# Substitutions in an antibody Fv directed at an SH3 domain-containing protein

The target was an SH3 domain-containing protein from Streptosporangiales: MHVRRATMTGLLMALSLSGPLTAQTAMAARLYDFAAQGVIIWSEPRAGSIRNGLGYAGQGFQSDRVDRHAHYQCDHFATDQWHHGRNVTTGVVGWVPACNLADPD

Starting Fv, with VH and VL each numbered sequentially: VH: QITLKESGPTLVKPTQTLTLTCTFSGFSLSSAEVGVSWIRQPPGKALEWLASIWGKDAKDNNPSLKSRLTVTKDTSKNQVVLTMTNMDPVDTATYYCARVVPARGLGLAFDIWGQGTLVTVSS VL: DIQMTQSPSSLSTSVGDRVTITCRASQDIDIEVAWYQQKPGKAPKLLIYATSNLQSGVASRFSGSGSGTDFTFTISSLQPEDVATYFCQQALNGRFTFGQGTKLEIK

Folding the sequences together gives this model.
């Protein structure tokens, strides 16, 4: 099960999307970790764009923007939520679908 | 020169726990992107990935075997240890450890393999 | 779990012939495919990673292509030393699944 729990508000700068799980969530940049090994960091928010580099659990991903874009297939569902940001360890910049990010702890 | 070598028992009885050690040299298991994985191959059959452990302590197990597998490392000894519980004759296979890396930064692959060790599960 | 369906399961052909082996993934895996050669009694040897990239020291007659769900491995001109079993492997997000293998023999 590849899921970290929801973006948080206030101190955690939570993001809001309409839906059955949450009320309005503000979009916010914050630090995440990679939820898997070898997570692709894409040049555009769609699978099949240029692979700027990879991310690994423990490296950290500083998100600076969350937007809805192309659908991406996760383990058991698709998401259109994408984070733009930077791999904190390697400096690689690009887009990562939300299901490939997790809380840093 | 990078090498990995599997060691442990070659015969195990049904229900027993298998413990295998991978001793490697020529690289450090310290970076987030470098890992050691266990893969097995029943005689004449496909390879099956079992588990991985990475330099920053990330671990992952094959979901179909997750409850039976534990992988640990001792970086001071350049060792990775696989423990697999409740062995059954269907688990008879050659067990390999292999280094997993992002080959030239493009994608994960098992670039160096140990020679493998045949483990037979039989009464 | 991502399944890799490899075909054919075995192949017998002549030296100099072009060999084609295919793998199909049960879901889109982008280009996260590697190909391995395994000779009897030996561990697998990495030939190709990230679909089409030749591992250092591997002969140029080996190649790979594909994206998404359909992947192809090719030996442009079969040599006697290429008798082996060949496996594809997906690597998406650090979880790995192998095809069942293709045993390649010379007539």

Nothing was measured at the bench, so every structure and outcome here is a computed prediction.

## Step 1: VH R104E

With VH R104E, the predicted hold on the target became much tighter. Neither the arginine nor the glutamate at this CDR-H3 position kept a consistent contact with the target, so the contacts did not explain the gain. Reversing the charge may have altered the loop's conformation or its longer-range electrostatics. The variant became the working design.

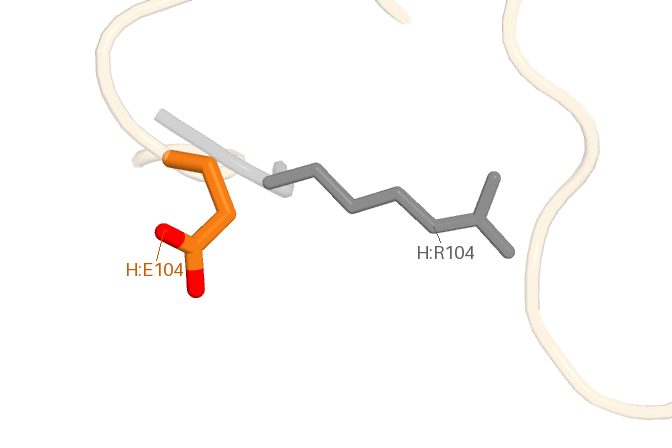
VH R104E, with the old side chain in gray and the new one in orange; target residues, blue in the close-ups, are here too distant to be drawn. Dashes in these pictures mark polar contacts in a single prediction; the description keeps to bonds found in a majority of the models.

## Step 2: VH E33G

The VH E33G variant showed much poorer predicted binding. In CDR-H1, Glu33 had rested against target Tyr56 and hydrogen-bonded to target Gln59. Glycine, having no side chain, only grazed the tyrosine, and VH Trp54 lost its own contact with that residue. The glutamate probably helped organize the packing around Tyr56, and it was retained.

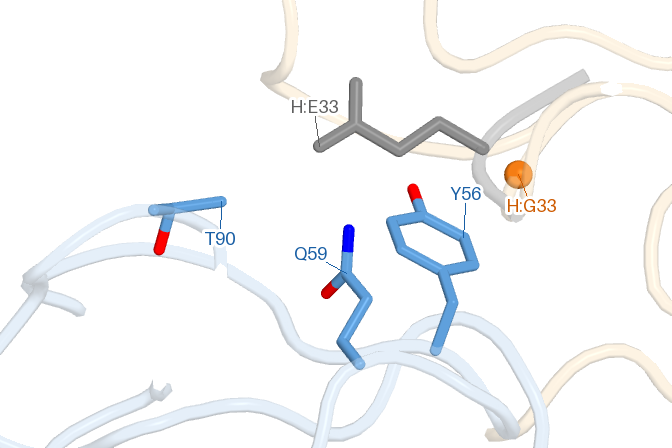
VH E33G with target Tyr56, Gln59 and Thr90.

## Step 3: VH A32L

When VH A32L was made, the Fv was predicted to bind worse. Ala32 in CDR-H1 had sat against target Gln59. Leucine kept that contact and also reached target Gly58, while VL Glu32 gained packing against target Arg51. These additions did not account for the decline, although a bulky hydrocarbon may be a poor match for this polar patch. Alanine stayed.

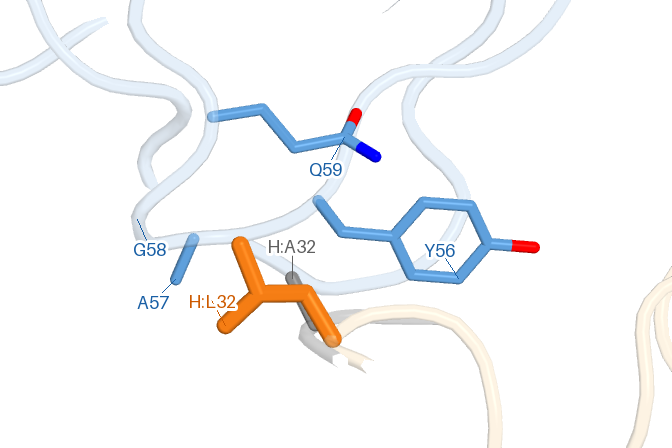
VH A32L with target Tyr56, Ala57, Gly58 and Gln59.

## Step 4: VH L108T

The substitution was VH L108T, and the modelled hold was much looser. Leu108 in CDR-H3 had lain against target Tyr56, whereas threonine formed a hydrogen bond to it instead. The new bond apparently could not make up for the nonpolar surface that the larger leucine had offered the tyrosine. The working design kept leucine.

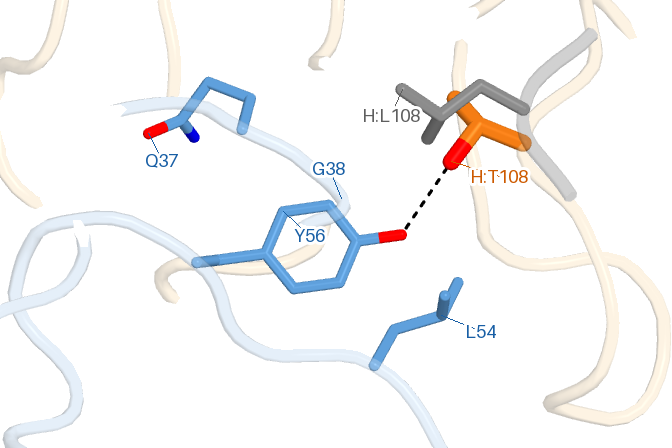
VH L108T with target Gln37, Gly38, Leu54 and Tyr56.

## Step 5: VL D30N

The VL D30N variant showed poorer computed binding. Asp30 in CDR-L1 had leaned on target Trp42 and formed a salt bridge with target Arg51. Asparagine, similar in size but neutral, met target Ile40 and Trp42 without the salt bridge, and VH Ala32 lost its contact with target Gln59. The missing negative charge was the likeliest cause, and the substitution was dropped.

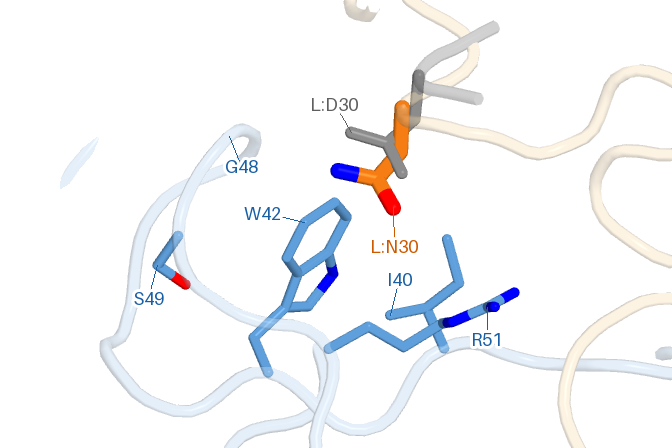
VL D30N with target Ile40, Trp42, Gly48, Ser49 and Arg51.

## Step 6: VH P102D

Once VH P102D was made, the Fv was expected to bind better. Pro102 in CDR-H3 had been in close contact with target Tyr56. Aspartate preserved that contact and added a hydrogen bond to the same residue. Unlike the exchange in step 4, the polar bond came on top of the packing, which may explain the benefit. Asp102 joined VH Glu104 in the working design.

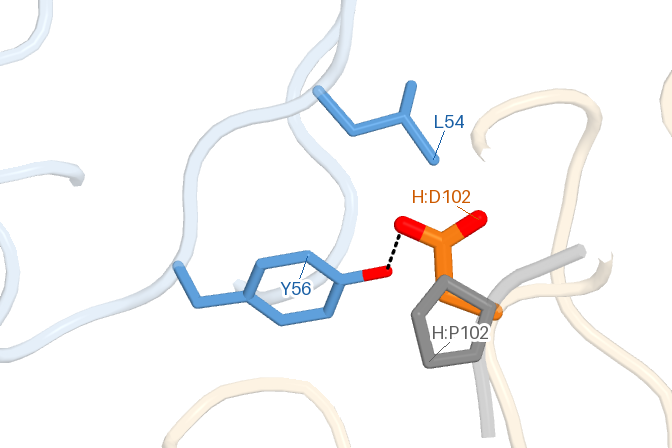
VH P102D with target Leu54 and Tyr56.

## Step 7: VH G107P

VH G107P left the predicted hold neither clearly tighter nor looser. Gly107 in CDR-H3 had only brushed target Arg51 and Leu54, while proline pressed against the arginine. However, VH Leu106 lost its backbone hydrogen bond to that arginine, and VH Asp102 shifted its packing from target Tyr56 to target Leu54. Gains and losses seemed to cancel, and glycine remained.

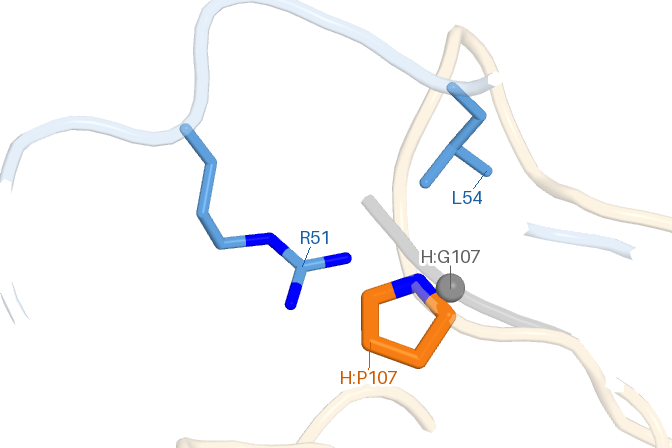
VH G107P with target Arg51 and Leu54.

## Step 8: VH W54L

The VH W54L variant showed better predicted binding. At this CDR-H2 position, leucine fitted against target Gln37 and Tyr56, as tryptophan had. The differences appeared elsewhere: the backbone of VH Gly105 gained a hydrogen bond to target Arg51, VL Glu32 closed against the same arginine, and VH Leu108 reached target Gln37. The smaller side chain may have let the other loops settle more snugly. The working design now carried VH R104E+P102D+W54L.

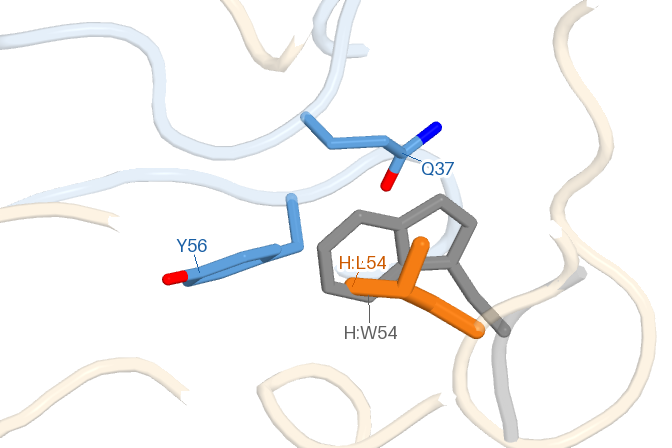
VH W54L with target Gln37 and Tyr56.

## Step 9: VL N93D

With VL N93D in place, the Fv was predicted to bind far worse. Asn93 in CDR-L3 had nestled against target Ala36. The variant could not be placed reliably on the target, so its contacts offered no explanation. One possibility was that a charged carboxylate is harder to remove from water than a neutral amide, with little to repay the cost beside an alanine. Asparagine was kept.

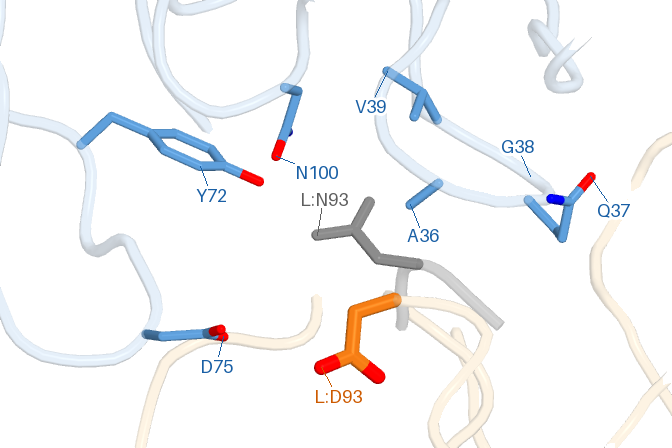
VL N93D, laid onto the earlier design's pose, with target Ala36, Gln37, Gly38, Val39, Tyr72, Asp75 and Asn100.

## Step 10: VL D30N

VL D30N was made again, on the updated working design, and the computed hold was much looser. Asparagine touched target Ile40 and Arg51 and hydrogen-bonded to the arginine, but it gave up the aspartate's salt bridge and its contact with target Trp42. VL Glu32 also stopped packing against Arg51. Together with step 5, this suggested that a neutral side chain could not stand in for the charge pair, even with a hydrogen bond. Aspartate stayed in CDR-L1.

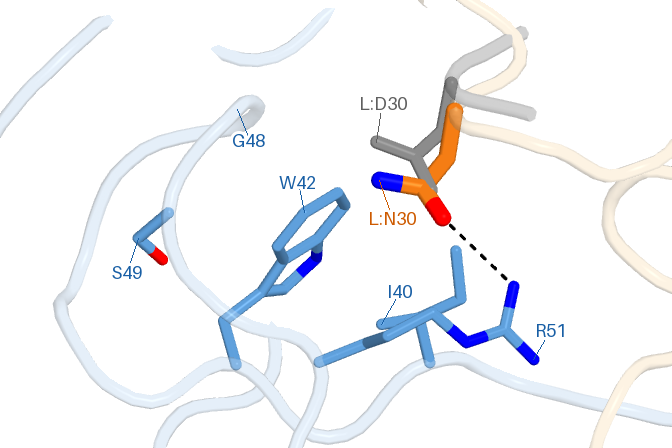
VL D30N among target Ile40, Trp42, Gly48, Ser49 and Arg51.

## Step 11: VH G107R

The VH G107R variant showed much poorer modelled binding. Glycine had made only glancing contact with target Arg51 and Leu54, and the variant gave no dependable binding geometry to inspect. Because proline had been tolerated in step 7, on an earlier working design, the loss of glycine alone seemed an unlikely cause. A long, positive side chain near target Arg51 may have brought repulsion or crowding. It was not carried forward.

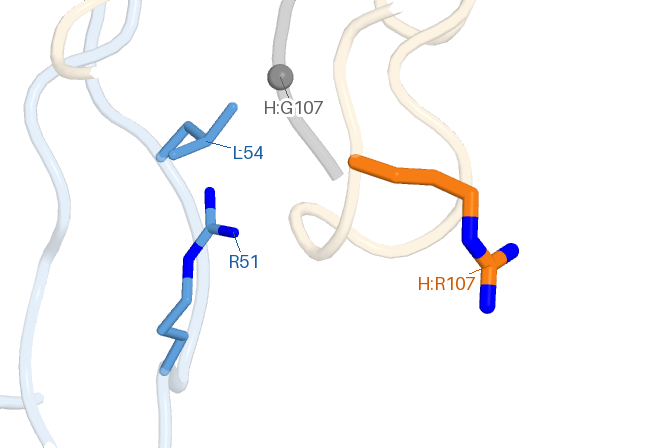
VH G107R with target Arg51 and Leu54.

## Step 12: VH D102P

When VH D102P restored the starting residue, the Fv was expected to bind far worse. Asp102 had both rested on target Tyr56 and hydrogen-bonded to it. The proline variant's placement was too uncertain for contacts to be read, but a proline side chain cannot supply that bond, and it also constrains the backbone. The result agreed in direction with step 6, and aspartate was retained.

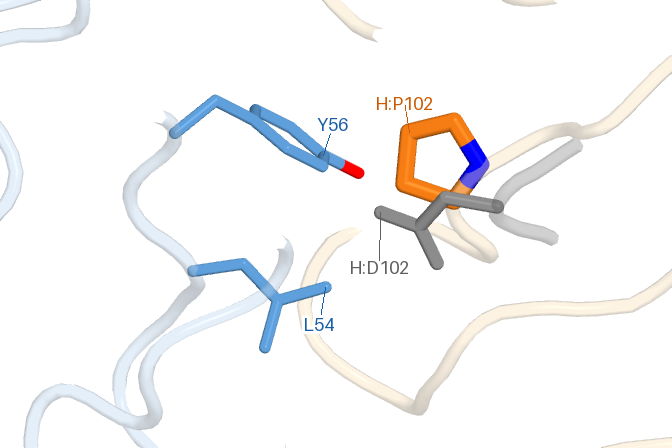
VH D102P with target Leu54 and Tyr56.

## Step 13: VH G105N

The effect of VH G105N was a much looser predicted hold. Gly105 in CDR-H3 had hydrogen-bonded to target Arg51 through its backbone. Asparagine lost that bond and merely skimmed target Arg51, Gly53 and Leu54. Glycine's small size and flexibility probably allowed the main chain to approach the arginine, and the working design kept it.

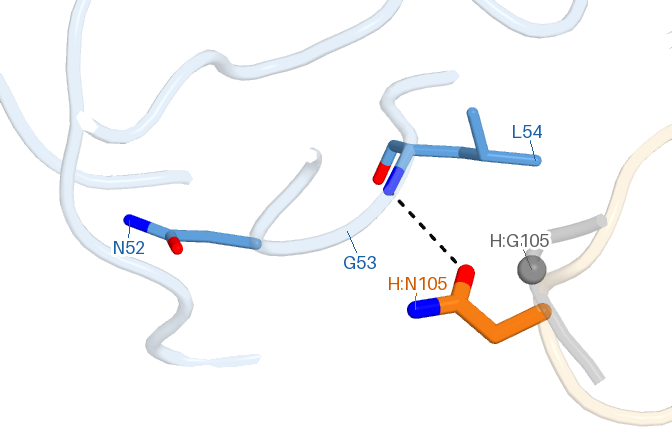
VH G105N with target Asn52, Gly53 and Leu54.

## Step 14: VH L106N

The VH L106N variant showed essentially unchanged predicted binding. Leu106 in CDR-H3 had made a backbone hydrogen bond to target Arg51, whereas asparagine had only faint contact with it. The same bond had been lost without a net penalty in step 7, so it appeared more dispensable than that of VH Gly105. Leucine stayed in place.

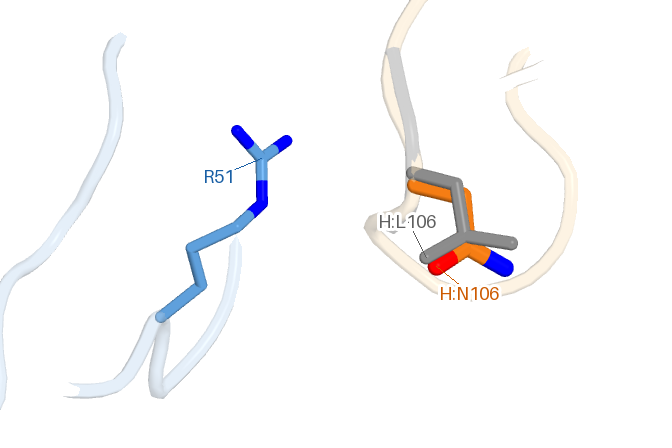
VH L106N with target Arg51.

## Step 15: VH A58G

With VH A58G made, the Fv was predicted to bind about equally well. Ala58 in CDR-H2 had scarcely reached target Gln37 and Ala57, and glycine kept only a marginal contact with the glutamine. A methyl group at the rim of the interface seemed to matter little, and the substitution was not adopted.

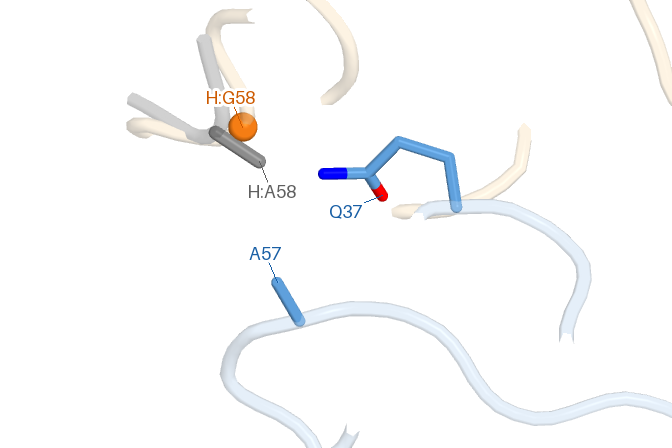
VH A58G with target Gln37 and Ala57.

## The final design

The best design overall was VH W54L+P102D+R104E, with VL unchanged. Its predicted binding was far better than that of the starting Fv, and its interface was modelled with confidence.

Final sequences: VH: QITLKESGPTLVKPTQTLTLTCTFSGFSLSSAEVGVSWIRQPPGKALEWLASILGKDAKDNNPSLKSRLTVTKDTSKNQVVLTMTNMDPVDTATYYCARVVDAEGLGLAFDIWGQGTLVTVSS VL: DIQMTQSPSSLSTSVGDRVTITCRASQDIDIEVAWYQQKPGKAPKLLIYATSNLQSGVASRFSGSGSGTDFTFTISSLQPEDVATYFCQQALNGRFTFGQGTKLEIK

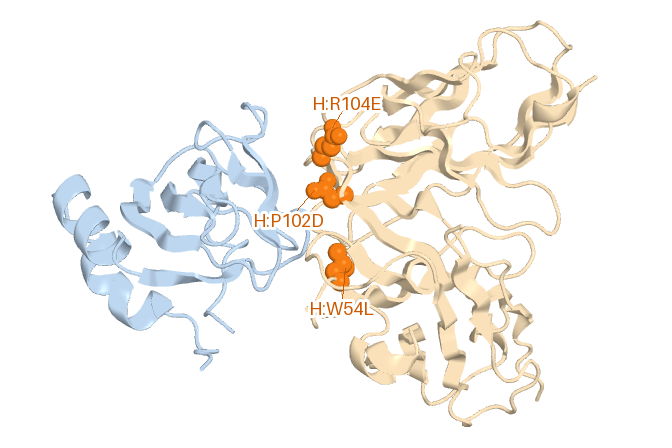
The whole final complex, with the target in pale blue, the binder in pale orange and the side chains of VH W54L+P102D+R104E as orange spheres.

## What this target wants from a binder

The predictions favored an interface built around target Tyr56 and Arg51. The tyrosine was surrounded by VH Ala32, Glu33, Leu54, Asp102 and Leu108. In VH, the preferred side chains were a small one at 32, glutamate over glycine at 33, medium-sized aliphatic ones at 54 and 108, and an aspartate able to both pack and hydrogen-bond at 102.

Target Arg51 was best served by acidic partners and a close-lying backbone. VL Asp30 and Glu32 formed salt bridges with it, VL Ile31 lay alongside, and VH Gly105 and Leu106 offered main-chain hydrogen bonds. Glutamate was also strongly favored over arginine at VH 104, without any lasting contact.

CDR-L3 extended the interface, with neutral VL Asn93 against target Ala36, VL Gly94 paired to the backbone of target Gln37, and VL Arg95 in a salt bridge with target Asp75, although only Asn93 was varied. Proline at VH 107, asparagine at VH 106 and glycine at VH 58 were tolerated without benefit.

The predictions argued against neutralizing VL Asp30, placing an acid at VL 93 or arginine at VH 104 or 107, enlarging VH Ala32 or Gly105, and giving up packing against target Tyr56, even in exchange for a hydrogen bond.